# Side-chain variants of a minibinder against a YafQ family toxin

The target is a bacterial YafQ family toxin from a type II toxin-antitoxin system.

Target sequence: MLEIFYTNQFKKDFKKAKKQGKNLEKLKEVLVLLQEQQTLPPKYKDHALTGNYIGTRECHIEPDWLLIYKIDGDKLILTLARIGSHSELFR

Starting binder sequence: HPAFDYVKEEFREAVKAIKKNLPLVKSKKLRKAWKKSYKRLVKKIKKLIKKTEKVIKAGETEKEIMKAVRKLERVVEKLMKLGLTILFNDIDNQ

All structures and changes in binding described here are computed predictions, not measurements.

## 1. D92->K

Binder D92, on helix 3, rests against target K18 and forms a salt bridge with it. The lysine mutant is predicted to fall far short of the starting design, and D92 stays. No reliable bound arrangement emerges, probably because the mutation replaces an attractive pair with two positive charges that repel.

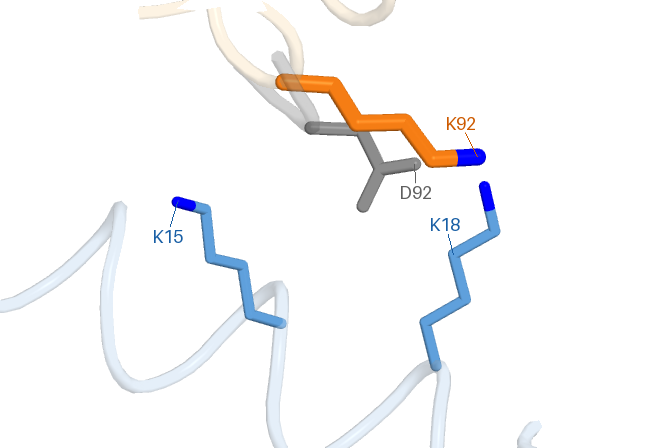
D92->K overlaid on the earlier pose near target K15 and K18, with the old side chain gray, the new one orange and target residues blue. The close-ups each come from a single predicted structure, whose polar contacts are dashed; a bond that most other predictions lack is treated as absent in the text.

## 2. Y6->H/A58->N

Binder Y6, on helix 1, hydrogen-bonds to the backbone of target E36, while A58, on helix 2, has no lasting contact with the target. Predicted binding after both mutations is about the same, and neither is kept. Neither new residue holds a contact, which suggests that the tyrosine's hydrogen bond contributes little.

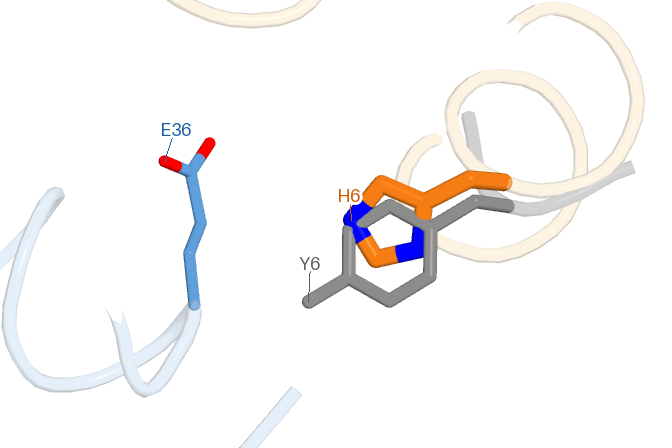
Binder Y6->H beside target E36.

## 3. E13->G

Binder E13, on helix 1, lies against target M1. E13->G is a predicted gain for binding, and this mutant becomes the best design so far.

Glycine only grazes M1, and binder Q94 loses its packing against target K11, so the contacts do not explain the gain. Removing a negative charge may help, since the target side of the interface includes the acidic E3 and E36.

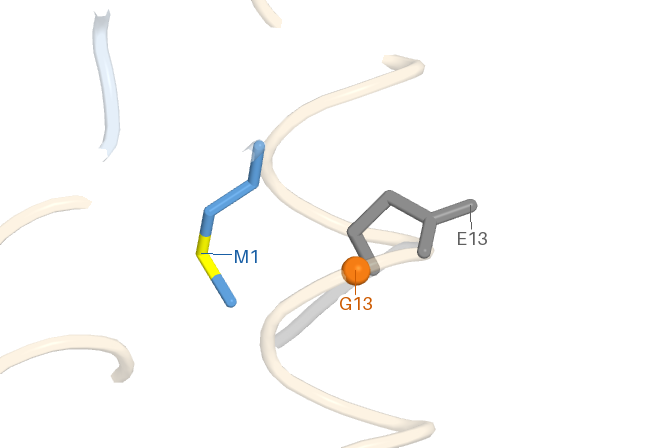
Binder E13->G beside target M1.

## 4. L87->V/I91->E

On helix 3, binder L87 touches target I4, and I91 nestles among target Y6, K11 and F14. The double mutant is predicted to underperform the best design so far by a wide margin and is dropped. It cannot be placed on the target with confidence. Stripping water from a carboxylate beside two aromatic rings is a plausible cost, though the effect of valine is not separated from it.

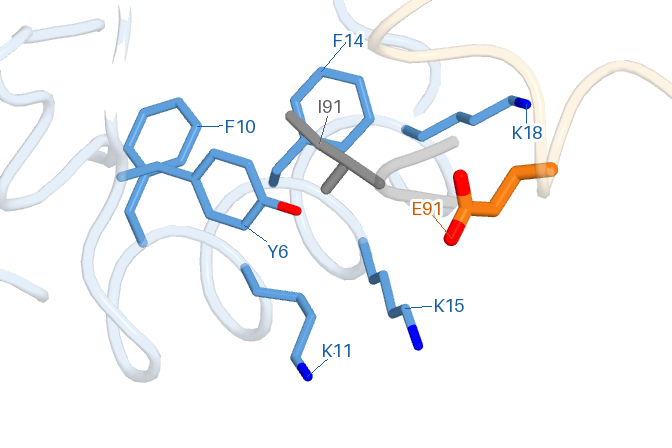
I91->E overlaid on the earlier pose, among target Y6, F10, K11, F14, K15 and K18.

## 5. D92->Y

Tyrosine replaces binder D92, the salt-bridge partner of target K18. Modelled binding after D92->Y is far weaker, and aspartate is retained. With no dependable complex to inspect, the likely explanation is that the ion pair is lost and a bulky ring fits poorly in its place.

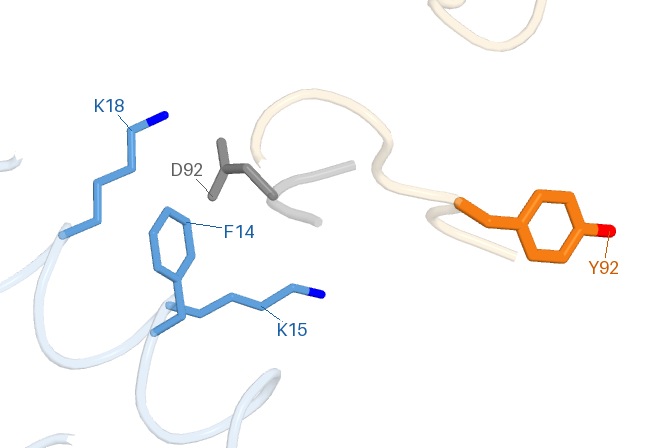
D92->Y overlaid on the earlier pose, near target F14, K15 and K18.

## 6. F88->Y/I91->Q

Binder F88, on helix 3, sits in a largely nonpolar patch formed by target F14, L24, L27, K28 and L31. One turn along, I91 covers target Y6, K11 and F14. Mutating both is a large predicted loss for binding, and the pair is discarded.

The mutant has no convincing position on the target. Each mutation brings a polar group to a surface previously met by hydrocarbon, and either or both could be responsible.

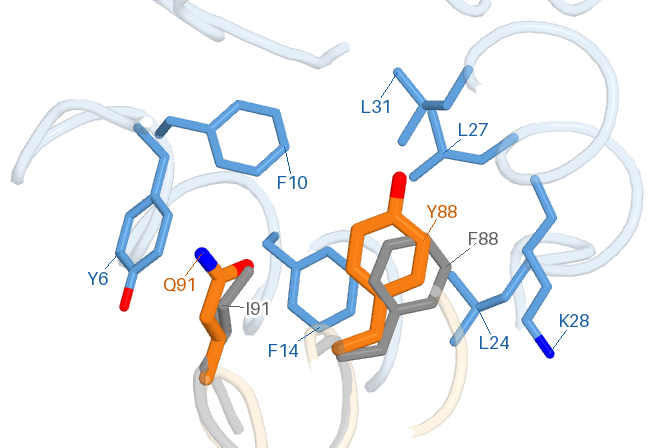
F88->Y/I91->Q overlaid on the earlier pose, with target Y6, F10, F14, L24, L27, K28 and L31.

## 7. T85->D/I91->Q

Binder T85, on helix 3, hydrogen-bonds to target K28, and I91 lies against target Y6, K11 and F14. This mutant is expected to trail the best design so far badly and is not kept.

D85 forms a salt bridge with K28, and Q91 hydrogen-bonds to Y6 and K11. Binder L87 and F88 also gain contact with target Y6, but F88 leaves target L24 and K28, and binder Q94 loses its hydrogen bond to Y6. The new polar bonds apparently fail to repay the disturbed packing. Each mutant that makes position 91 polar fares poorly, although none changes it alone.

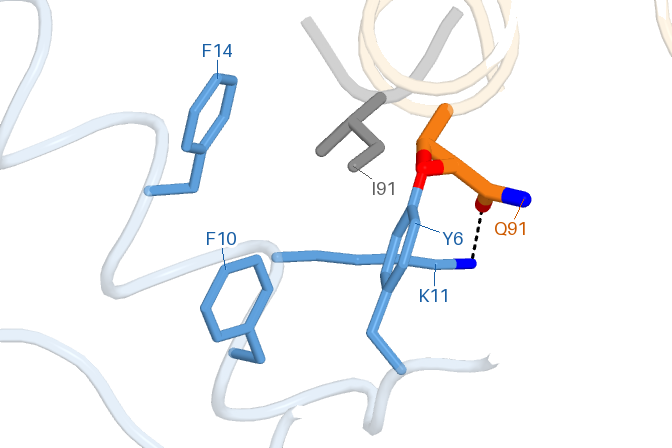
Binder I91->Q among target Y6, F10, K11 and F14.

## 8. D92->E

This mutation lengthens binder D92, which pairs with target K18, by one methylene group. Computed binding afterward is essentially unchanged, so D92 stays. Glutamate preserves both the packing and the salt bridge, and binder Q94 regains contact with target K11. The flexible lysine can probably accommodate an acid of either length.

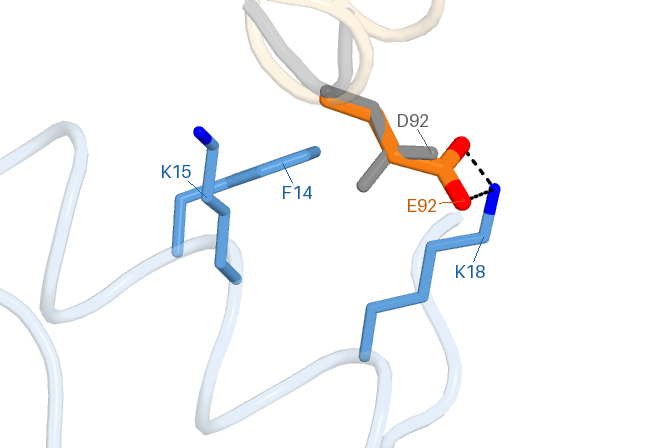
Binder D92->E near target F14, K15 and K18.

## 9. K20->N/F88->E

Binder K20, on helix 1, forms a salt bridge with target E3, and F88 occupies the nonpolar patch around target F14 and L27. K20->N/F88->E is a heavy loss for predicted binding and is set aside.

The binder docks differently: N20 touches target M1, while E88 keeps only F14 from the old patch and pairs with target K18. The acid seems to favor a charged partner over the leucines, but the lost bridge to E3 may also matter.

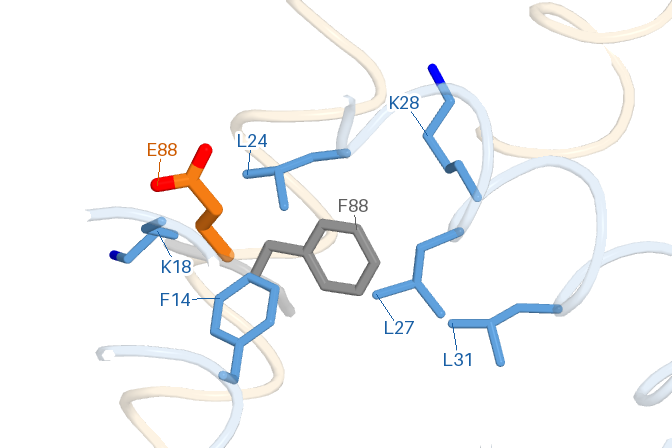
Binder F88->E with target F14, K18, L24, L27, K28 and L31.

## 10. Y6->H/E10->N

Both helix 1 residues meet target E36: binder Y6 bonds to its backbone, and E10 presses against it, bringing two negative charges together. The mutant is predicted to outperform the best design so far and takes its place, carrying both mutations forward with E13->G.

H6 keeps the backbone hydrogen bond, N10 makes one to the backbone of target M1, and binder E77 now touches E36. Relief of repulsion and the new bond at position 10 are a plausible explanation, since Y6->H brings no evident benefit in mutant 2. E10->N is not tested alone, however, so the gain belongs to the pair.

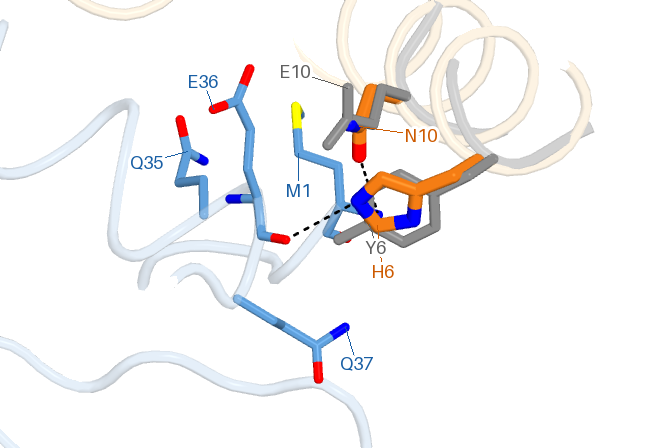
Binder Y6->H/E10->N with target M1, Q35, E36 and Q37.

## 11. E77->R/D92->Q

Binder E77, on helix 3, touches target V32 and the like-charged E36, while D92 pairs with target K18. Binding after the two mutations is predicted to be about the same, and neither is adopted.

R77 keeps the packing and forms a salt bridge with E36, though binder E73 now lies near that acid. Q92 still touches K18 without an ion pair. One bridge may offset the loss of the other, or both changes may matter little.

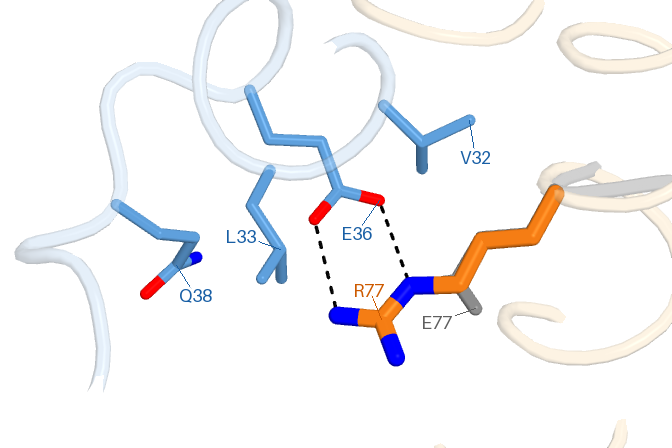
Binder E77->R with target V32, L33, E36 and Q38.

## 12. L84->W

Binder L84, on helix 3, rests against target K28 and L31. L84->W is a large computed loss for binding, and leucine stays.

Tryptophan keeps those neighbors, reaches target I4, Q35 and L80, and hydrogen-bonds to Q35. Elsewhere, binder A14, K20 and K81 lose their respective contacts with target M1, E3 and V32. The large ring probably props the surfaces apart, improving its own contacts at the expense of the overall fit.

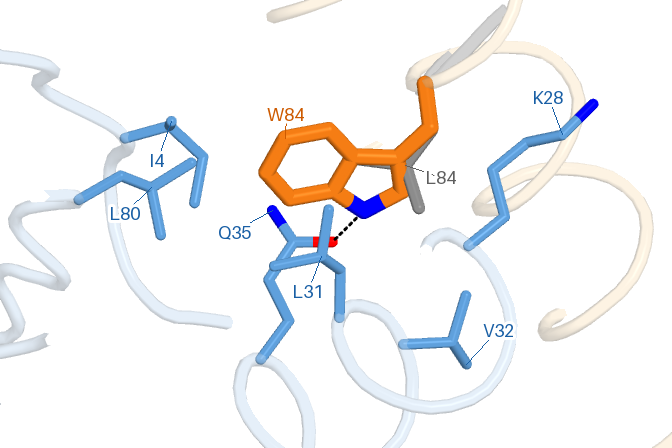
Binder L84->W among target I4, K28, L31, V32, Q35 and L80.

## 13. L84->D

Aspartate now replaces the same leucine beside target K28 and L31. The mutant is predicted to rank far below the best design so far and is dropped. It yields no trustworthy complex. Although an acid could in principle pair with K28, this site appears to need nonpolar contact with L31 and the hydrocarbon part of the lysine.

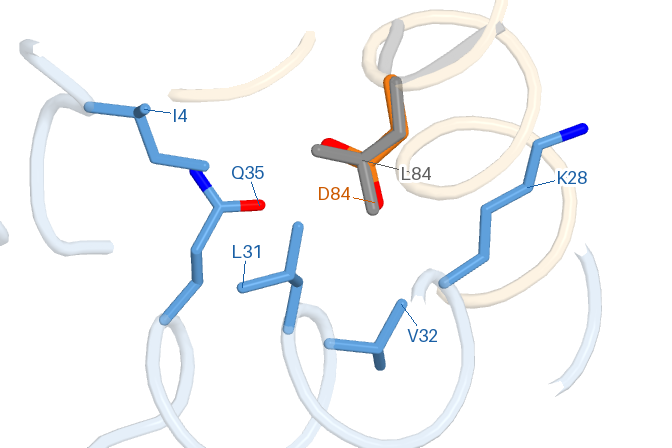
L84->D overlaid on the earlier pose, among target I4, K28, L31, V32 and Q35.

## 14. Q94->V

In the best design so far, the binder's terminal Q94 hydrogen-bonds to target Y6, touches K11 and makes a backbone hydrogen bond with K15. Expected binding after Q94->V is weaker, so glutamine is retained.

Valine merely brushes K11 and K15, while binder N10 gains contact with target E36. The short nonpolar side chain probably lacks the reach and hydrogen-bonding ability to secure this end of the binder.

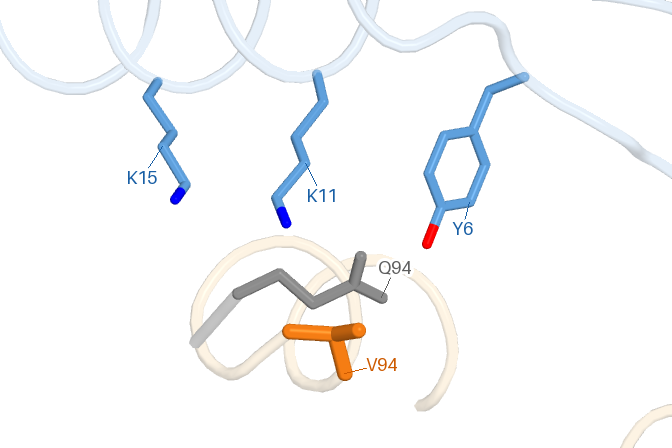
Binder Q94->V near target Y6, K11 and K15.

## 15. L87->A

This mutation trims binder L87, which contacts I4 on a target strand. L87->A is roughly binding-neutral in the prediction and is not carried forward.

Alanine touches target Y6 instead. Binder Q94 switches its hydrogen bond from target Y6 to K11, binder F88 loses target L24, and binder E73 approaches the like-charged target E36. The interface seems able to absorb these adjustments, suggesting that bulk at position 87 is dispensable.

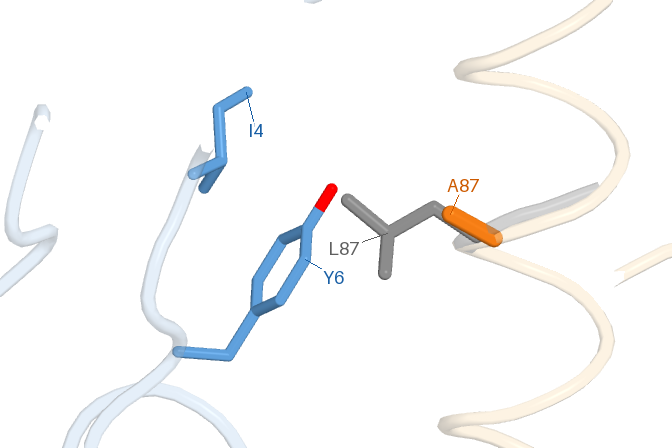
Binder L87->A beside target I4 and Y6.

## 16. L87->E/D90->I

Binder L87 lies against target I4. Nearby D90, which bonds to target Y6 in the starting design, has no persistent contact in the best design so far. The double mutant is predicted to underperform that design severely and is discarded.

No well-defined binding mode is found. Because alanine is tolerated at position 87, a charge beside I4 is a likelier problem than the loss of leucine, but D90->I could also be responsible.

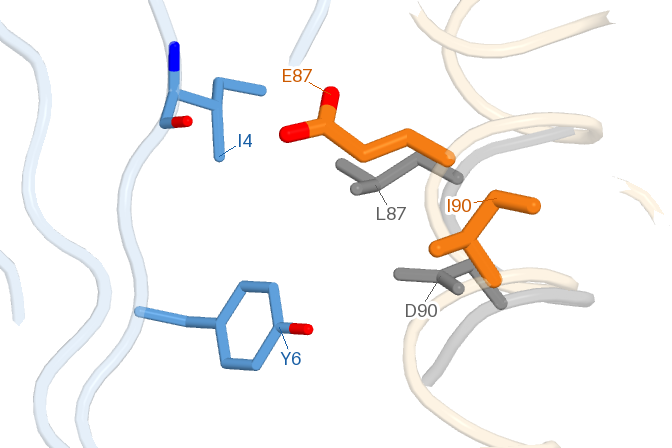
L87->E/D90->I overlaid on the earlier pose, beside target I4 and Y6.

## 17. M80->L/K81->L

On helix 3, binder M80 spans target M1, V32 and E36, and K81 also touches V32. Modelled binding after both become leucine is far weaker, and neither mutation is kept.

The bound arrangement is too uncertain to reveal a cause. Branched leucine may not fit where flexible methionine does, or the lysine's charge may be useful near the target's acidic residues.

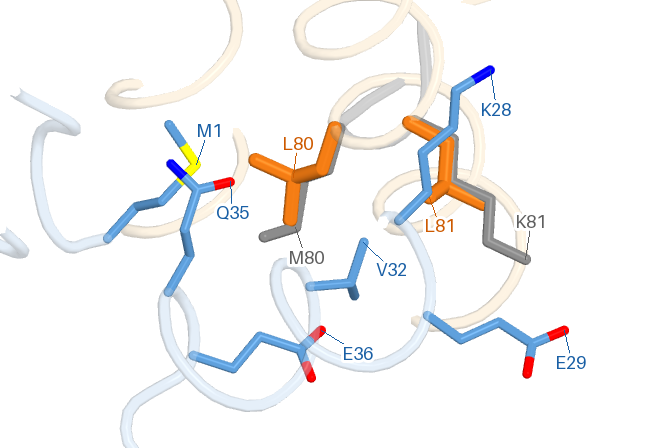
Binder M80->L/K81->L overlaid on the earlier pose, with target M1, K28, E29, V32, Q35 and E36.

## What the target asks of a binder

The best design overall is mutant 10, carrying Y6->H/E10->N/E13->G. It is predicted to bind far better than the starting design, through a confidently modelled interface.

Final binder sequence: HPAFDHVKENFRGAVKAIKKNLPLVKSKKLRKAWKKSYKRLVKKIKKLIKKTEKVIKAGETEKEIMKAVRKLERVVEKLMKLGLTILFNDIDNQ

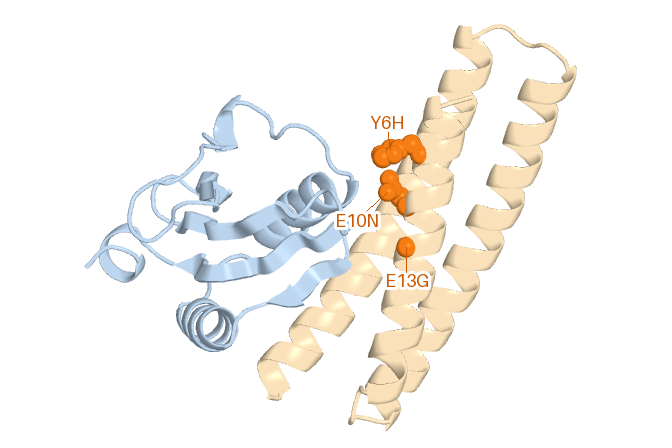
The final complex, with the target pale blue, the binder pale orange and side chains that differ from the start as orange spheres.

The predictions favor a nonpolar face on binder helix 3, with L84, F88 and I91 covering the target surface around Y6, F14, L27 and L31. Position 84 suits a medium-sized hydrophobic residue, accepting neither tryptophan nor aspartate. Support for F88 and I91, and for retaining M80 and K81, comes from double mutants. Position 87 can be leucine or alanine.

Around this core, the predictions favor polar partners: an acid at binder position 92 for target K18, though glutamine is tolerated alongside E77->R, and glutamine at 94 near target Y6, K11 and K15. On helix 1, the preferred designs have uncharged residues at 10 and 13, near target M1 and E36, and retain K20 opposite target E3. The changes to avoid are polar or charged groups in the nonpolar core, lysine or tyrosine at 92, and bulk that adds local contacts while breaking others.